Interviewer: How does a nanobody grip a surface of strands and helix where greasy side chains sit among charges and exposed backbone? Our target is a copper-binding protein from Weissella.

Its sequence: MANFKVTMQLDDLSCPSCMIKIQKALTGQPGLSKLNVLFNASKIKLVLDDTANNIENIQNILNHLGYPVQKVTVKE

The starting nanobody: QVQLVESGGGLVQAEGSLRLSCLVSGDDIKDLLLGWYRQAPGKQREFVARILSSRHIRYADSVRGRFTISKDNSKKTLYLQMGSLQPEDTAVYYCRLDQAPFYWGQGTQVTVSS

Modelled complex:
């Protein structure tokens, strides 16, 4: 298994319900765990299993929901 | 900003070997998710391999056991060691920063002949 920590920087979140929409969209995705949506920092933190999903797919989901991803950082 | 420059492509006979390099400009590459992709004439660009560290490597099924991805953090270089090459491995090979913001290299041609 290839798990690593992912931090995604979004555009500033302006609505309280944005956290719920993001949570629902990502909870259904394979290979994601420890999902944390940080409203005040406009960041999403999660653990990714690279055999089950990838950063580009997650970014595409968020972009289509209206939450553009500006930068992604990764760490073991 | 990250810039990626591939090298090491060329003409090689079937069953031969070739090593591709990708020089990554900018910051340290230790924590960068880097990958190789390829595009054969008339086909869509396809994933080949991706690496974060020696413990986090993924290969496409079509190359598993024949290709080895690695990176040298001190040289800021991503490598693809290709073995047991077949004509169907003929493609332009690209390295890519596989995390946003995504960056592509210009590509290096690999041609495998019988």

Designer: It has to cover the greasy parts while satisfying any polar groups it takes out of water. Every structure and binding effect here is computed, not measured. Numbering is sequential along each chain.

Interviewer: Binder Leu52 in CDR2 rests on target Phe4, Val74 and Glu76. In CDR3, Ala100 and Pro101 touch target Lys71, and Ala100 pairs backbones with Val72. True or false: Leu52 to Val, Ala100 to Gly and Pro101 to Ile would boost predicted affinity.

Designer: False; it drops sharply in the model, and no reliable pose emerges. Losing proline while adding glycine may loosen CDR3.

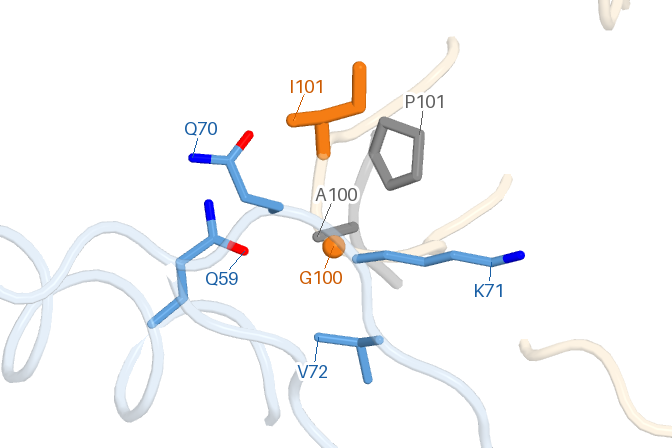
Ala100 to Gly and Pro101 to Ile on the parent's pose, with old side chains gray, new ones orange, and target residues including Lys71 and Val72 blue. In every panel, a dashed line is a polar contact in that particular model; some don't hold up in repeat predictions, and the text doesn't count them.

Interviewer: Binder Arg96 forms a salt bridge with Glu56 on the target helix, and binder Phe102 touches Glu56 and Gln59. How do Leu52 to His, Arg96 to Lys and Phe102 to Tyr change computed affinity?

Designer: They are predicted to lower it. His52 hydrogen-bonds to target Val74 and Glu76, and Tyr102 to target Gln59, but the modelled salt bridge disappears and binder Asp98 sits near Glu56. Repulsion may outweigh the new bonds.

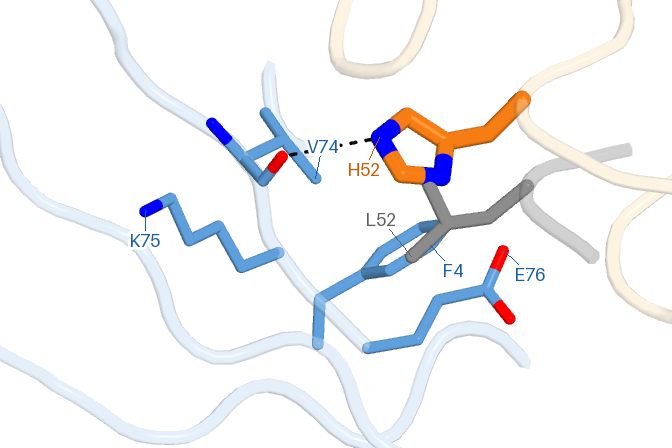
Leu52 to His, beside target Phe4, Val74 and Glu76.

Interviewer: Binder Asp31 grazes target Val74, Arg50 pairs with target Asp50, and Ser53 hydrogen-bonds to target Glu76. Would Asp31 to Pro, Arg50 to Lys and Ser53 to Leu be a gain or a loss?

Designer: A large predicted loss, with no dependable placement. Leucine cannot replace serine's hydrogen bond, which may contribute.

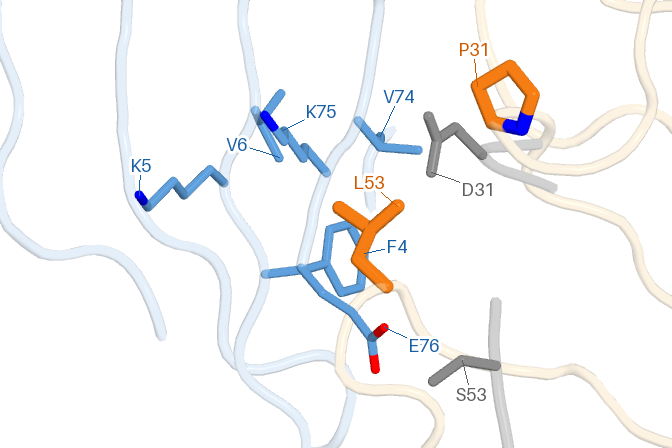
Ser53 to Leu and Asp31 to Pro on the parent's pose, near target Val74 and Glu76.

Interviewer: Is the target predicted to be bound less tightly after Ser53 to Asn, Arg96 to His and Ala100 to Ile, which alter the partners of its Glu76, Glu56 and Val72?

Designer: Yes, much less tightly, by prediction. The pose is uncertain, though branched isoleucine might crowd the backbone pairing.

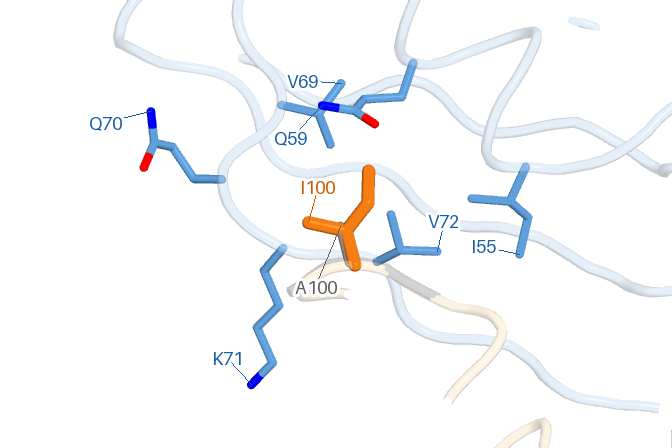
Ala100 to Ile, near target Lys71 and Val72.

Interviewer: Binder Leu32 in CDR1 has no lasting contact, while Gln99 touches target Val72 and Val74 and bonds to Val72's backbone. Is combining Leu32 to Tyr, Gln99 to Phe and Ala100 to Ser deleterious?

Designer: No, it is predicted to be advantageous, and becomes the parent. Tyr32 lies against target Lys71 and Thr73. Phe99 covers target Ile55, Glu56, Gln59 and Val72, its backbone bonding to Gln59, and Ser100 bonds to the backbone of target Val72. The pose shifts, pairing the backbones of binder Asp31 and target Val74 but breaking binder Arg96's salt bridge. Burying nonpolar surface between helix and strand plausibly helps, though no substitution earns the credit alone.

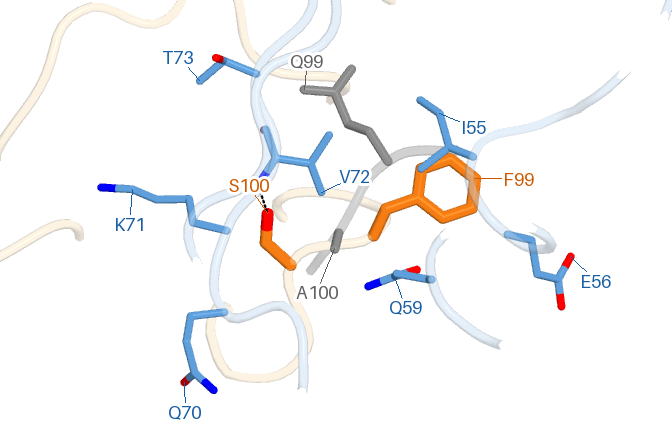
Gln99 to Phe and Ala100 to Ser, with target Ile55, Gln59 and Val72.

Interviewer: Now binder Leu33 touches target Val74, Phe102 touches target Gln70, and Arg55 has no regular partner. True or false: Leu33 to Ile, Arg55 to Lys and Phe102 to Gly would boost predicted affinity.

Designer: True, computed affinity rises, and all three carry forward into the new parent. Ile33 keeps target Val74, Lys55 just brushes target Glu76, and Gly102 makes no stable contact. These contacts don't explain the gain.

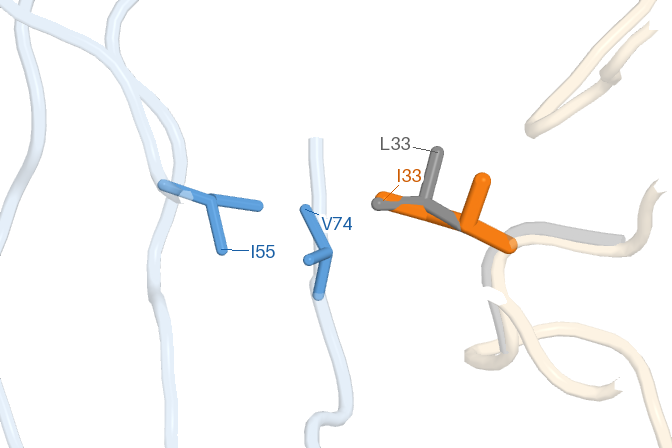
Leu33 to Ile, with target Ile55 and Val74.

Interviewer: Binder Asp31 and Ile33 hold target Val74, and Phe99 covers target Ile55 and Val72. How do Asp31 to Phe, Ile33 to Val and Phe99 to Asp change modelled affinity?

Designer: They are expected to lower it greatly, leaving no convincing pose. Aspartate would probably be costly to bury against those greasy residues.

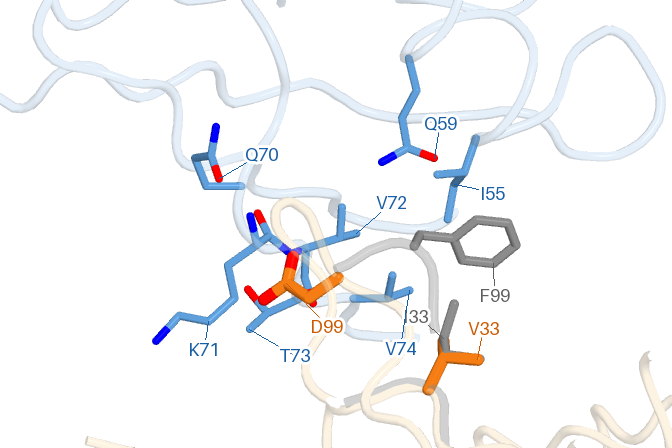
Phe99 to Asp and Ile33 to Val on the parent's pose, near target Ile55, Val72 and Val74.

Interviewer: Binder His56 bonds to target Glu76 and, like Leu52, touches target Phe4; Tyr32 leans on target Lys71 and Thr73. Would Tyr32 to Ser, Leu52 to Phe and His56 to Asn be a gain or a loss?

Designer: A large computed loss. Phe52 adds target Lys75 and binder Asp27 pairs with target Lys71, but Ser32 disengages and Asn56 loses target Glu76. The shorter side chains probably cannot reach.

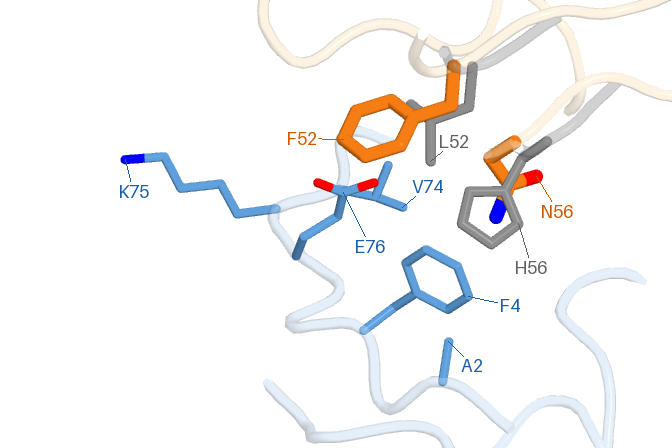
Leu52 to Phe and His56 to Asn, by target Phe4 and Glu76.

Interviewer: Is the target expected to be held less tightly after Ile33 to Met, Ser53 to Arg and Phe99 to Tyr, at positions facing its Val74, Glu76 and Ile55?

Designer: Yes, far less tightly in the prediction, with no trustworthy pose. Arginine could complement glutamate, but may be too long for serine's place.

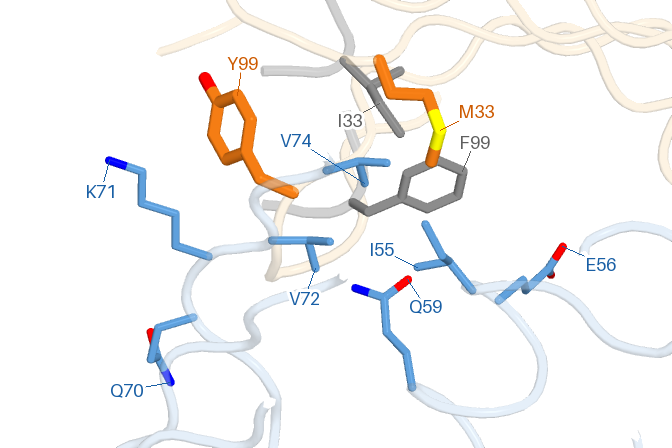
Phe99 to Tyr and Ile33 to Met, with target Ile55, Gln59 and Val74.

Interviewer: Binder Tyr32, Phe99 and Ser100 line the target strand from Lys71 to Thr73. Is a step with Tyr32 to Thr, Phe99 to His and Ser100 to Asn deleterious?

Designer: Yes, predicted binding suffers badly. The placement is unclear, but smaller or more polar replacements for the rings likely weaken packing.

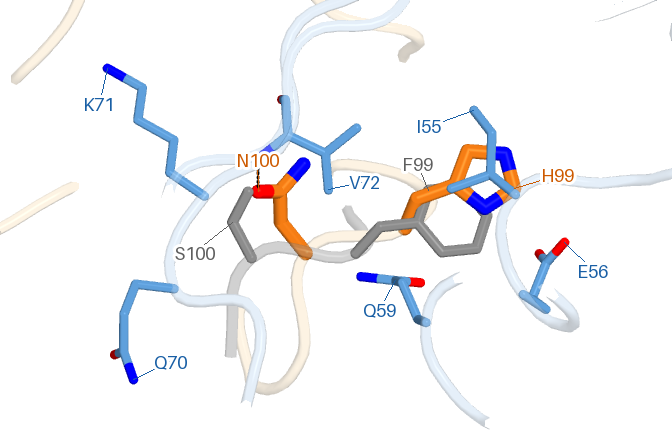
Phe99 to His and Ser100 to Asn, near target Gln59, Lys71 and Val72.

Interviewer: Binder Pro101 touches target Gln70, just beyond Ser100's hydrogen bond. True or false: Phe99 to Trp, Ser100 to Gly and Pro101 to Thr would boost predicted affinity.

Designer: False; modelled affinity falls steeply, without a settled pose. A bulkier ring on a floppier loop may fit poorly.

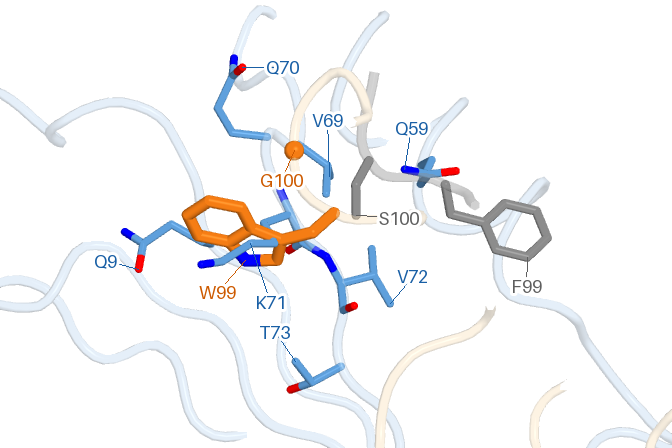
Phe99 to Trp and Ser100 to Gly on the parent's pose, near target Gln59 and Val72.

Interviewer: Binder Tyr32 and Tyr103 both touch target Lys71, and Leu52 covers target Phe4. How do Tyr32 to Gln, Leu52 to His and Tyr103 to Lys change computed affinity?

Designer: They are expected to lower it a lot. In the model, His52 bonds to target Val74 and Glu76 but leaves Phe4. Binder Gln32 only skims the strand, while Lys103 and Ser100 let go. The tyrosines may have been cradling the target lysine's hydrocarbon stem.

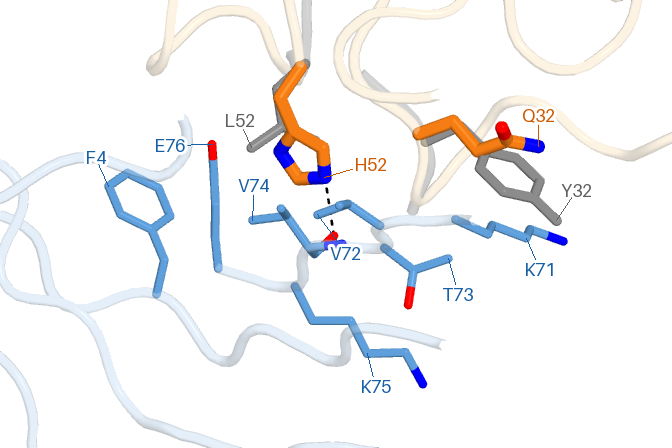
Leu52 to His and Tyr32 to Gln, with target Phe4, Lys71 and Glu76.

Interviewer: Would Tyr32 to Phe, Leu52 to Tyr and Phe99 to Tyr, over target Lys71, Phe4 and Ile55 respectively, be a gain or a loss?

Designer: A heavy predicted loss. Binder Phe32 and Tyr99 retain their predecessors' contacts, whereas Tyr52 loses target Val74 and Glu76. That suggests trouble at 52, though burying Tyr99's hydroxyl could also cost.

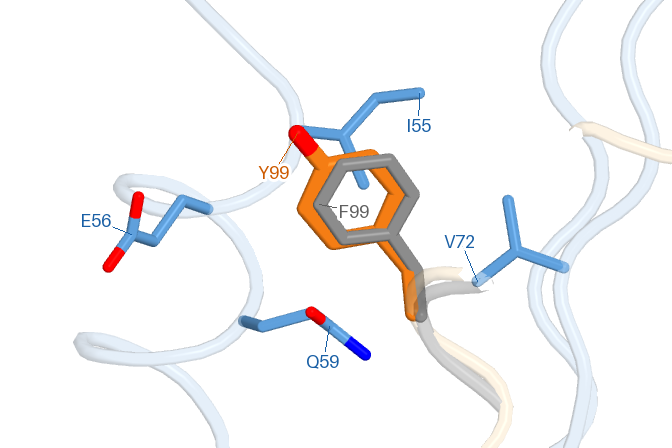
Phe99 to Tyr, with target Ile55, Glu56, Gln59 and Val72.

Interviewer: Binder Ser53 and Ser100 bond to target Glu76 and Val72. Will predicted binding be looser after Tyr32 to Gln, Ser53 to Ala and Ser100 to Arg?

Designer: Yes, much looser as computed, and no clear pose results. Removing both serine hydroxyls and the ring probably strips several anchors at once.

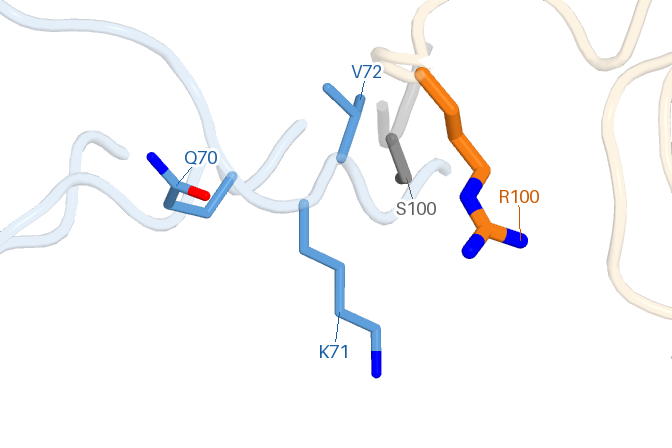
Ser100 to Arg, beside target Gln70, Lys71 and Val72.

Interviewer: Binder Leu97 scarcely reaches target Lys71, while Ile33 and Phe99 cover the target's valines. Is combining Ile33 to Leu, Leu97 to Tyr and Phe99 to Leu deleterious?

Designer: Yes, severely, by prediction. No firm pose explains it, but shape may matter as much as greasiness.

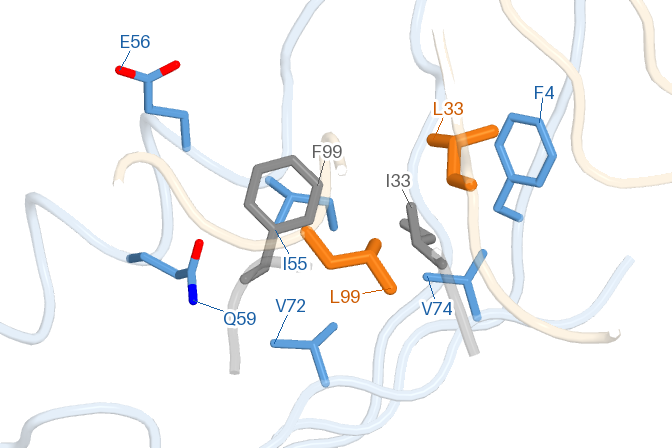
Phe99 to Leu and Ile33 to Leu, near target Ile55, Val72 and Val74.

Interviewer: True or false: Tyr32 to His, Ile33 to Leu and Leu97 to Phe, facing that same strand, would boost modelled affinity.

Designer: False; expected affinity is far lower, and the arrangement is unresolved. Histidine may cover the strand less well, or a ring at 97 may distort CDR3.

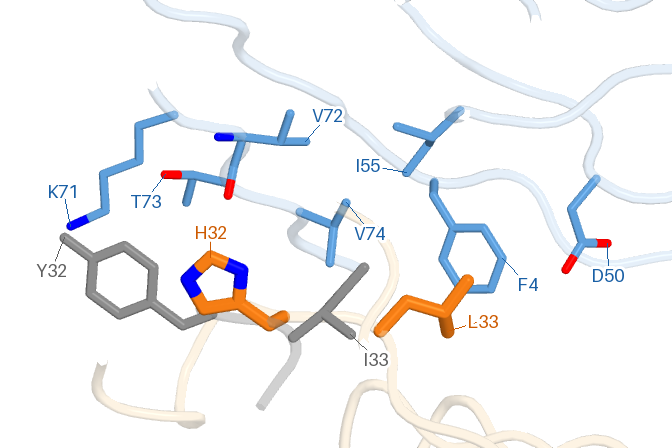
Tyr32 to His and Ile33 to Leu, with target Lys71, Thr73 and Val74.

Interviewer: How do Tyr32 to Leu, Leu52 to Ala and Ser53 to Val, at the contacts with target Lys71, Phe4 and Glu76, change computed affinity?

Designer: They are predicted to lower it greatly, with no credible pose. Alanine offers less surface and valine has no hydroxyl, so packing and hydrogen bonding probably both suffer.

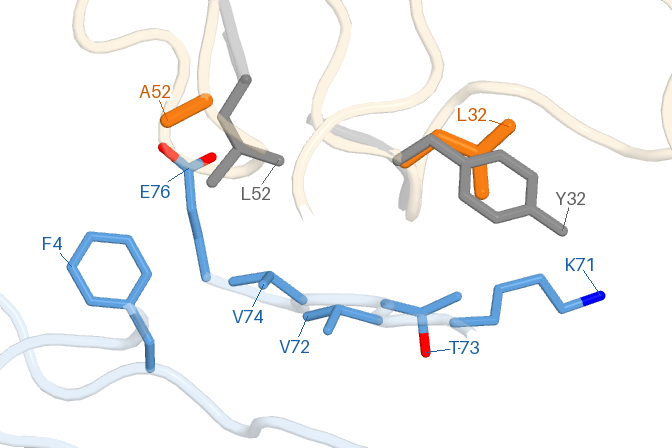
Leu52 to Ala and Tyr32 to Leu on the parent's pose, near target Phe4, Lys71 and Val74.

Interviewer: Which design comes out best?

Designer: The one carrying Leu32 to Tyr, Leu33 to Ile, Arg55 to Lys, Gln99 to Phe, Ala100 to Ser and Phe102 to Gly. Its predicted binding is far better than the start's, with moderate confidence in the interface.

Its sequence: QVQLVESGGGLVQAEGSLRLSCLVSGDDIKDYILGWYRQAPGKQREFVARILSSKHIRYADSVRGRFTISKDNSKKTLYLQMGSLQPEDTAVYYCRLDFSPGYWGQGTQVTVSS

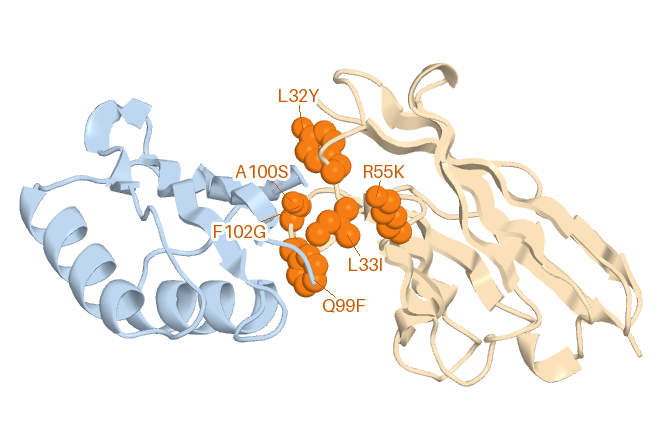
The final complex, target pale blue and binder pale orange, with side chains that differ from the start as orange spheres.

Interviewer: What does this target want from a binder?

Designer: The predictions favor packing along its strand from Gln70 to Lys75, with hydrogen bonds to that backbone from binder Asp31 and a small Ser100. They favor phenylalanine at binder 99 against target Ile55, Gln59 and Val72, tyrosines at 32 and 103 on target Lys71, and isoleucine at 33 on target Val74. In CDR2, Leu52 covers target Phe4 and Val74, while Ser53 and His56 donate hydrogen bonds to target Glu76.

They disfavor designs with polar or charged residues at binder 99, no aromatic ring at 32, a ring or smaller side chain at 52, or bulk at 53 and 100. Every step changes three residues together, so each preference remains an inference.